Researcher: The target is excinuclease ABC subunit B from Roseobacteraceae.

Target sequence: MRTLIALLLAALASSATAWEATTTPICTLTHETDTAHIRLTYDPTKPLYTLAITRKGAAWPDDPWFAIRFVGPRELTISTDKHALSDNGQTLNVADSGFSNVLDGLQFNAMALAGTQSDGEAIDLEGAAPEVQTFRDCTSAQIS

Starting minibinder sequence: DFRDWVYENFTKEDRRAAFQKNPSTLLKKLLKEGSLEELKAFFILYKKLRKEGRDKLSEEELFEEFKKFIQ

Computed backbone of the complex, before any changes:
Amino acid sequence: MRTLIALLLAALASSATAWEATTTPICTLTHETDTAHIRLTYDPTKPLYTLAITRKGAAWPDDPWFAIRFVGPRELTISTDKHALSDNGQTLNVADSGFSNVLDGLQFNAMALAGTQSDGEAIDLEGAAPEVQTFRDCTSAQIS
Amino acid sequence: DFRDWVYENFTKEDRRAAFQKNPSTLLKKLLKEGSLEELKAFFILYKKLRKEGRDKLSEEELFEEFKKFIQ
Repeated sequence: MRTLIALLLAALASSATAWEATTTPICTLTHETDTAHIRLTYDPTKPLYTLAITRKGAAWPDDPWFAIRFVGPRELTISTDKHALSDNGQTLNVADSGFSNVLDGLQFNAMALAGTQSDGEAIDLEGAAPEVQTFRDCTSAQIS
Repeated sequence: DFRDWVYENFTKEDRRAAFQKNPSTLLKKLLKEGSLEELKAFFILYKKLRKEGRDKLSEEELFEEFKKFIQ
């Protein structure tokens, strides 16, 4: 009985590779596309949310602002001029004390474009919703 | 809704081919500022082009095909 249940659970779990939430040492949400690696964190000791998008090919252009448009059904566009580049321009970073709009965008939409004025990364959000919820549960447990 | 429509009508491989390997300038523009109806039209056209072996169109050719498709 228990062996059959374990095999069924393992089979169901084997299909997901794209989005992953982890809770230690800090709340982290990661995703890998063919062109980029995406990492969200929440560090309760600061406290601070971060978003890092590392491109595998060409570096990010040094443009004056960064935006994410989340597409359907709960469309949302978020922009900032407080992004920073690191890793010789390969990594674009945003930090803020609250990411509820970013997390809503990831959790409730089908796709997104994360980009600066002249370039961007197209992101398929399939599989994100349950992992975003795990990330939010982690942040909520650490926010008193 | 749009997310359900996408998942019901396109496999993960179809979406990955459009999104991840080398997303066209047209797709990036539509994601950035296009309507949901324009995005639906793009994915329908893109899937048709893939079935026909014509998913190697130039950016200009793809844009012209898209304009024809949405007229």

Modeller: All structures here, and all judgements of how a change affects binding, are computed rather than measured.

Researcher: Does K32Y improve the binder's affinity? In helix 3, its K32 rests against target L113 and hydrogen-bonds to the backbone of target Q117.

Modeller: No, predicted affinity drops sharply, so the starting design remains the parent. The variant has no reliable placement on the target. A rigid ring probably cannot reproduce lysine's combination of flexible stem and hydrogen-bonding tip.

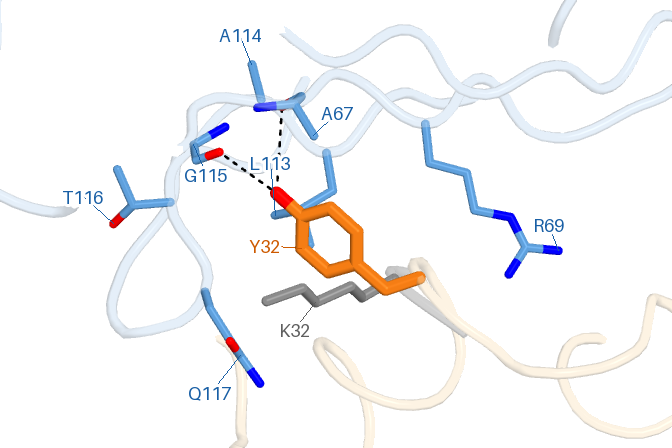
K32Y near target L113 and Q117, with the old side chain gray, the new one orange and target residues blue. Here and below, any dashes link polar atoms that lie close in one sampled model; the text follows the consensus of the predictions, so the two can differ.

Researcher: Binder F2, in helix 1, touches target V71, G72, A110 and M111. If I introduce F2M, does binding go down?

Modeller: Yes, it is predicted to drop, and the binding arrangement becomes uncertain. Methionine is still hydrophobic, but may cover this patch less well than a flat ring.

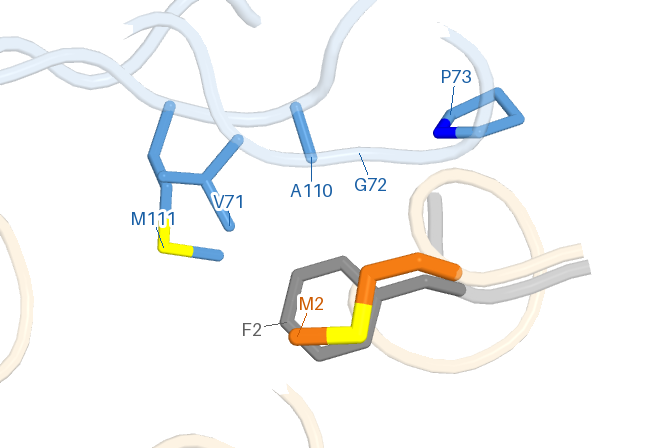
F2M beside target V71, G72, A110 and M111.

Researcher: With K32L, replacing the lysine that meets target L113 and Q117, should we expect improvement?

Modeller: No, expect a decline. No dependable pose emerges. Leucine could plausibly lean on L113, but its side chain cannot donate a hydrogen bond to Q117.

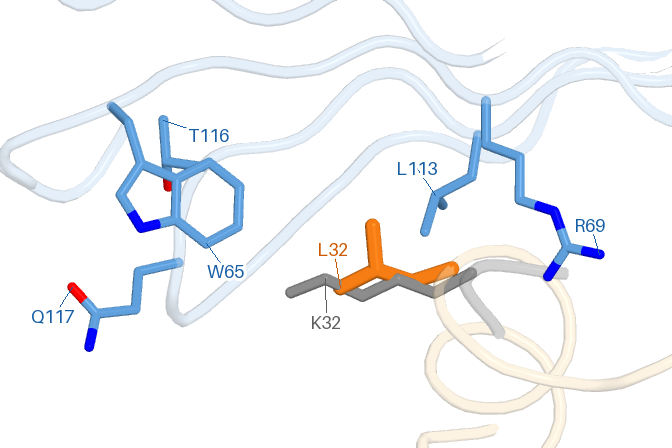
K32L with target R69, L113 and Q117.

Researcher: What is your verdict on K32V, at that same contact with target L113 and Q117: help, hindrance or neither?

Modeller: A large predicted hindrance, with no trustworthy pose. Valine is likely too short to span the contact, and its branching near the backbone suits helices poorly, which may be why it fares worse than leucine.

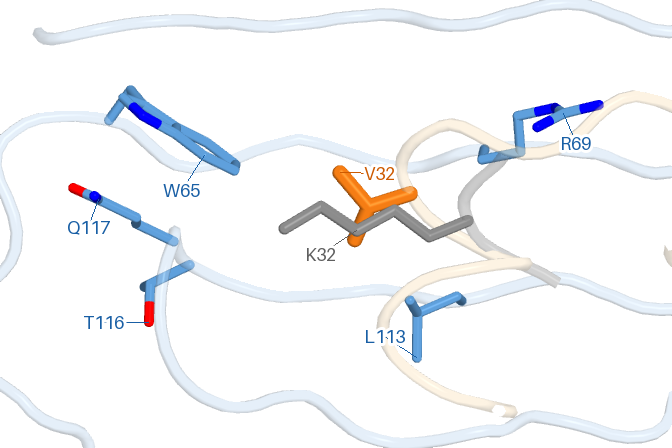
K32V with target L113, T116 and Q117.

Researcher: Binder Q20 sits in a loop against target T33. Is the Q20L variant stronger or weaker than the parent?

Modeller: Weaker, by prediction. Its contacts cannot be assigned with confidence, but a bulky hydrophobic side chain may sit badly beside this polar stretch of the target.

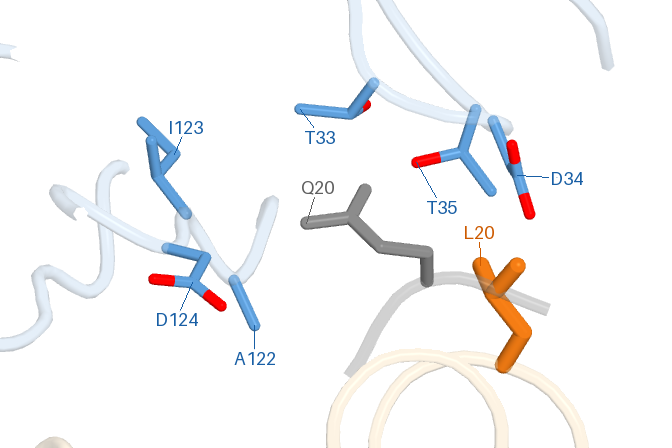
Q20L near target T33, D34 and T35.

Researcher: Binder L31, in helix 3, nestles against target M111, L113 and A122, while its backbone hydrogen-bonds to target R69. Does L31Y improve affinity?

Modeller: No, computed affinity falls steeply, and the binder finds no convincing position. Tyrosine may be too large and polar for a hydrophobic site that fits leucine closely.

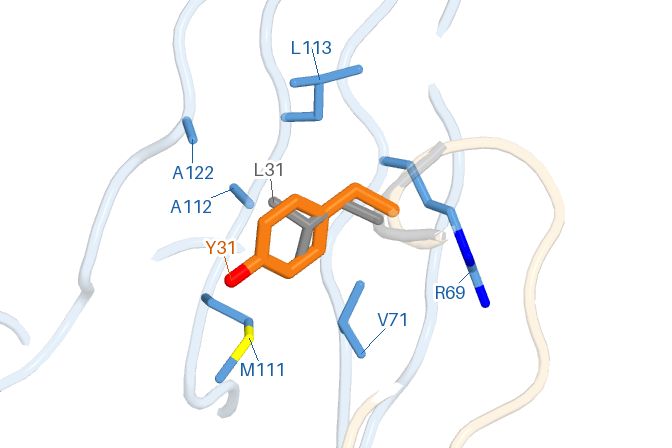
L31Y laid onto the parent's pose, with target R69, M111, L113 and A122.

Researcher: If I introduce K32E, reversing the charge of the residue that touches target L113 and Q117, does binding go down?

Modeller: Yes, modelled binding drops a long way, leaving the pose uncertain. Glutamate cannot donate lysine's hydrogen bond. Together, the replacements here suggest that both lysine's reach and its amino group matter.

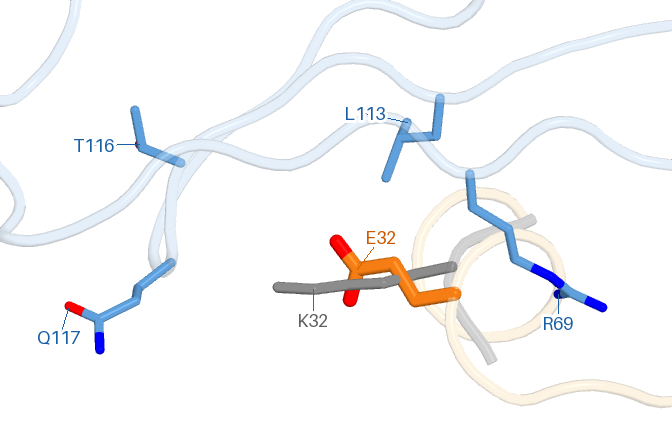
K32E laid onto the parent's pose, with target R69, L113 and Q117.

Researcher: Binder Y7, in helix 1, lies against target E126 and hydrogen-bonds to its backbone. Should we expect Y7H to improve things?

Modeller: No, expect no meaningful change, so the parent keeps tyrosine. Histidine only grazes E126, while binder K32 gains a hydrogen bond to the backbone of target T116. Either that compensates, or the tyrosine contact contributes little.

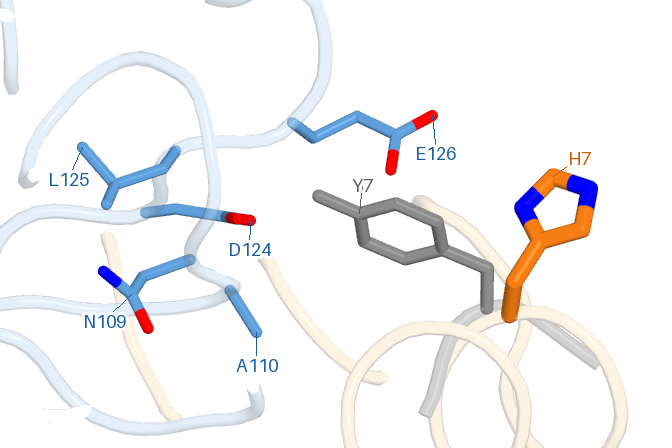
Y7H near target N109, A110 and E126.

Researcher: L31V shortens the side chain facing target M111, L113 and A122. Help, hindrance or neither?

Modeller: A severe hindrance in the predictions, with no reliable complex. Valine probably underfills the site. Since tyrosine also fares badly, leucine's particular size and shape seem to count.

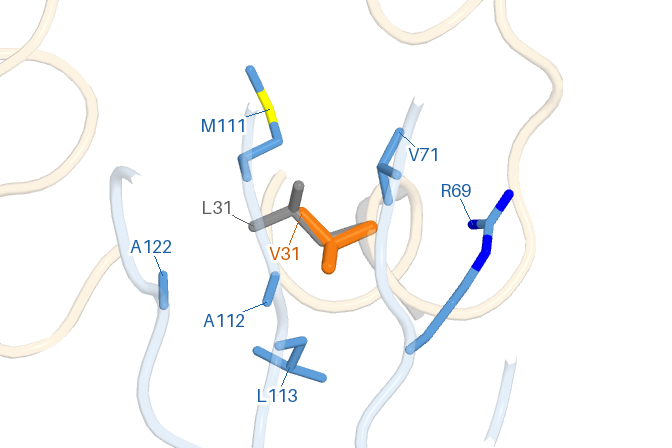
L31V laid onto the parent's pose, with target M111, L113 and A122.

Researcher: Binder R16, in helix 2, forms a salt bridge with target D34. Does R16V make a stronger binder or a weaker one?

Modeller: A weaker one is predicted, and its placement is unclear. Valine cannot pair with aspartate's negative charge, so losing the salt bridge is the likely cost.

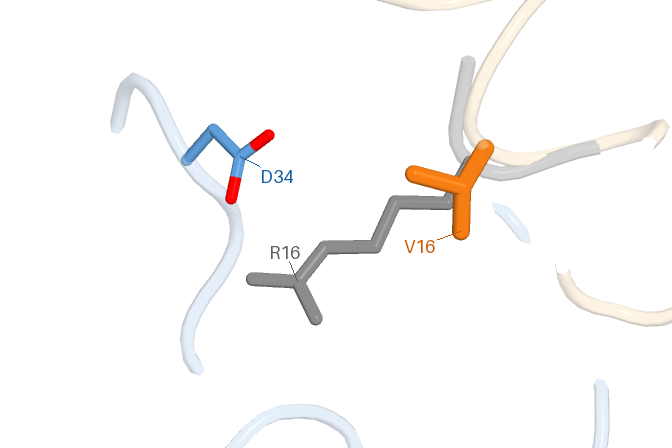
R16V beside target D34.

Researcher: Binder V6, in helix 1, touches target M111. Does V6F improve affinity?

Modeller: Yes, predicted affinity improves greatly, and this variant becomes the parent. F6 reaches target A110 as well as M111. Elsewhere, binder L36 picks up target G72, and binder K28 is no longer near the like charge of target R55, though binder D1 and F2 lose target P73 and V71, respectively. The larger ring probably fills space that valine leaves empty.

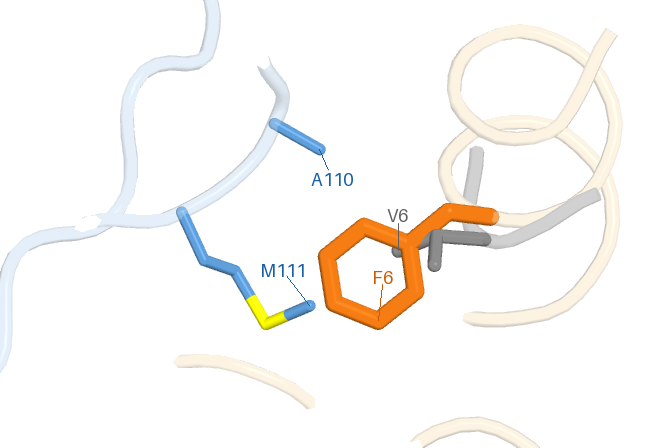
V6F beside target A110 and M111.

Researcher: Binder F19, in helix 2, lies across target M111, A122, I123 and D124. If I introduce F19M, does binding go down?

Modeller: No, computed binding goes up, and F19M joins V6F in the parent. Methionine touches the same residues, while binder Q20 gains contact with target D34. A flexible chain may follow this surface more comfortably, though the contacts alone do not settle the reason.

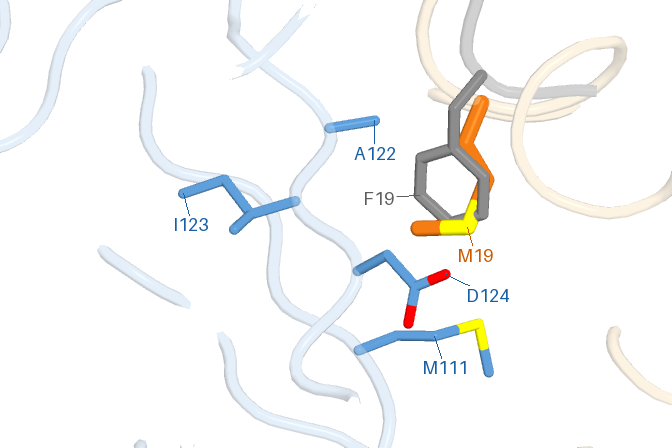
F19M with target M111, A122, I123 and D124.

Researcher: If we introduce F6R, replacing the ring that now covers target A110 and M111, should we expect improvement?

Modeller: No, expect a steep decline, so F6 stays. There is no credible pose to inspect, but arginine would presumably bring a charge onto a nonpolar patch. Size seems useful here only with suitable chemistry.

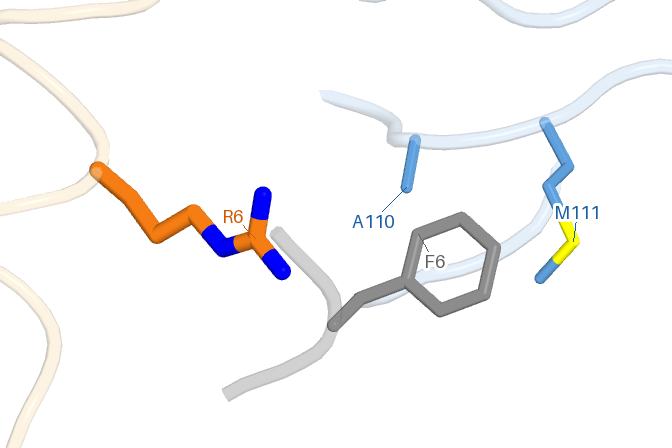
F6R laid onto the parent's pose, with target A110 and M111.

Researcher: Binder K21, in a loop, only brushes target D34. What is your verdict on K21M?

Modeller: A major predicted hindrance. Methionine makes no consistent target contact. Binder Q20 trades target T33 for a hydrogen bond to D34, and binder R3 loses target N109. Binder K28 gains a hydrogen bond to the backbone of target G120 but again approaches the positive charge of target R55. These mixed shifts do not clearly explain so large a drop.

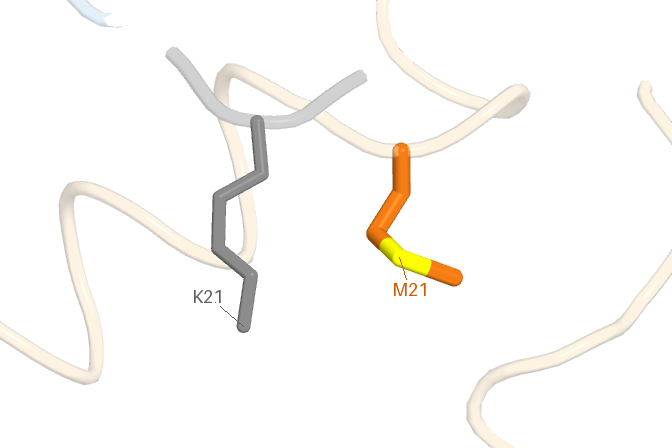
K21M with the parent laid onto the variant's pose, and no target residue close enough to be drawn.

Researcher: In the parent, Q20 now touches target T33 and D34. Is the Q20G variant stronger or weaker?

Modeller: Stronger, as modelled, so Q20G is carried forward with V6F and F19M. Glycine only skims target D34 and T35, and binder M19 loses target A122 and I123, so extra packing is not the explanation. Glycine may relieve crowding or let the loop bend more easily, which would also fit leucine's poorer showing.

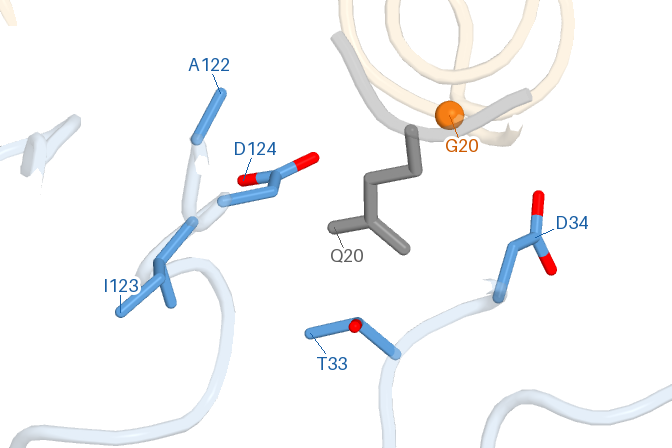
Q20G near target T33, D34, A122 and I123.

Researcher: Binder L39, in helix 4, rests on target V71. Does L39Y improve affinity?

Modeller: No, predicted affinity drops heavily. Tyrosine keeps V71 and hydrogen-bonds to target R69, as does the backbone of binder K32. However, binder L30 loses its backbone bond to R69, and binder L31 loses target A122. The new bonds may come at the price of disturbing how helix 3 sits.

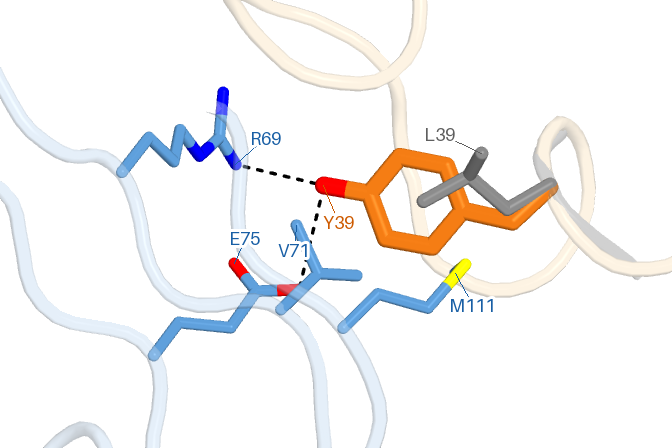
L39Y with target R69, V71 and M111.

Researcher: Binder R3, in helix 1, hydrogen-bonds to the backbone of target Q107 and lies along target F108, N109 and A110. If I introduce R3G, does binding go down?

Modeller: Yes, a large drop is predicted. Glycine scarcely reaches target G72 and A110. Binder F6 loses A110, while binder Y7 gains packing and a hydrogen bond there, and binder M19 regains target A122. Those gains apparently cannot replace arginine's contacts, and glycine may also loosen the helix.

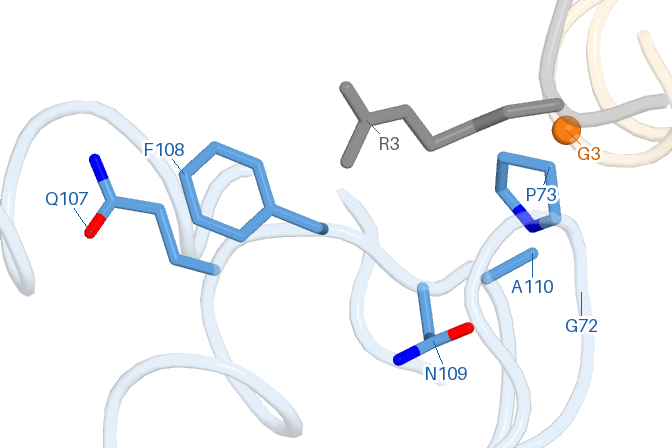
R3G near target Q107, F108, N109 and A110.

Researcher: Which design ranks best overall?

Modeller: The one carrying V6F, F19M and Q20G. It is predicted to bind far better than the start, and its interface is modelled with confidence.

Final sequence: DFRDWFYENFTKEDRRAAMGKNPSTLLKKLLKEGSLEELKAFFILYKKLRKEGRDKLSEEELFEEFKKFIQ

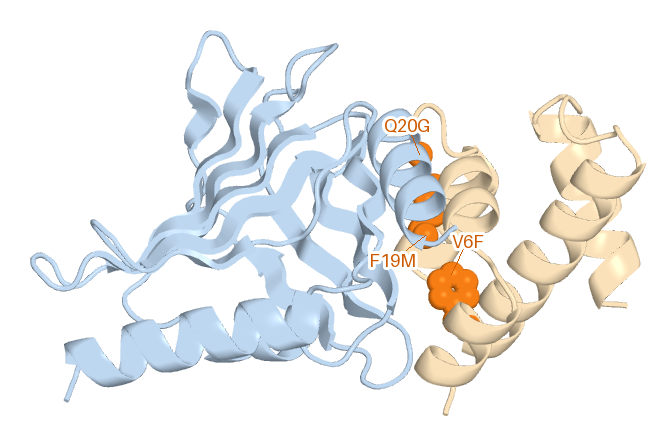
The whole final complex, with the target pale blue, the binder pale orange and the replacements V6F, F19M and Q20G as orange spheres.

Researcher: What does this target want from a binder?

Modeller: The predictions favor well-fitted hydrophobic cover around target A110, M111 and L113. On the binder, that means phenylalanine at 2 and 6, methionine at 19 and leucine at 31, with F43 also touching M111 and L39 resting on nearby target V71.

Around that core, they favor long, positively charged binder side chains: R3 and K32 reach the target backbone at Q107 and Q117, and R16 pairs with target D34. The best design also keeps salt bridges from binder R15 to target D124 and E126 and from binder K28 to target D119, plus backbone hydrogen bonds to target R69, though no variant isolates their contribution. In the binder's loop, glycine is preferred at 20 and lysine at 21, while position 7 in helix 1 accepts either tyrosine or histidine.

The predictions argue against arginine at binder position 6, leucine at 20, tyrosine at 31 or 39, shrinking L31, and giving up the basic side chains at 3, 16, 21 or 32.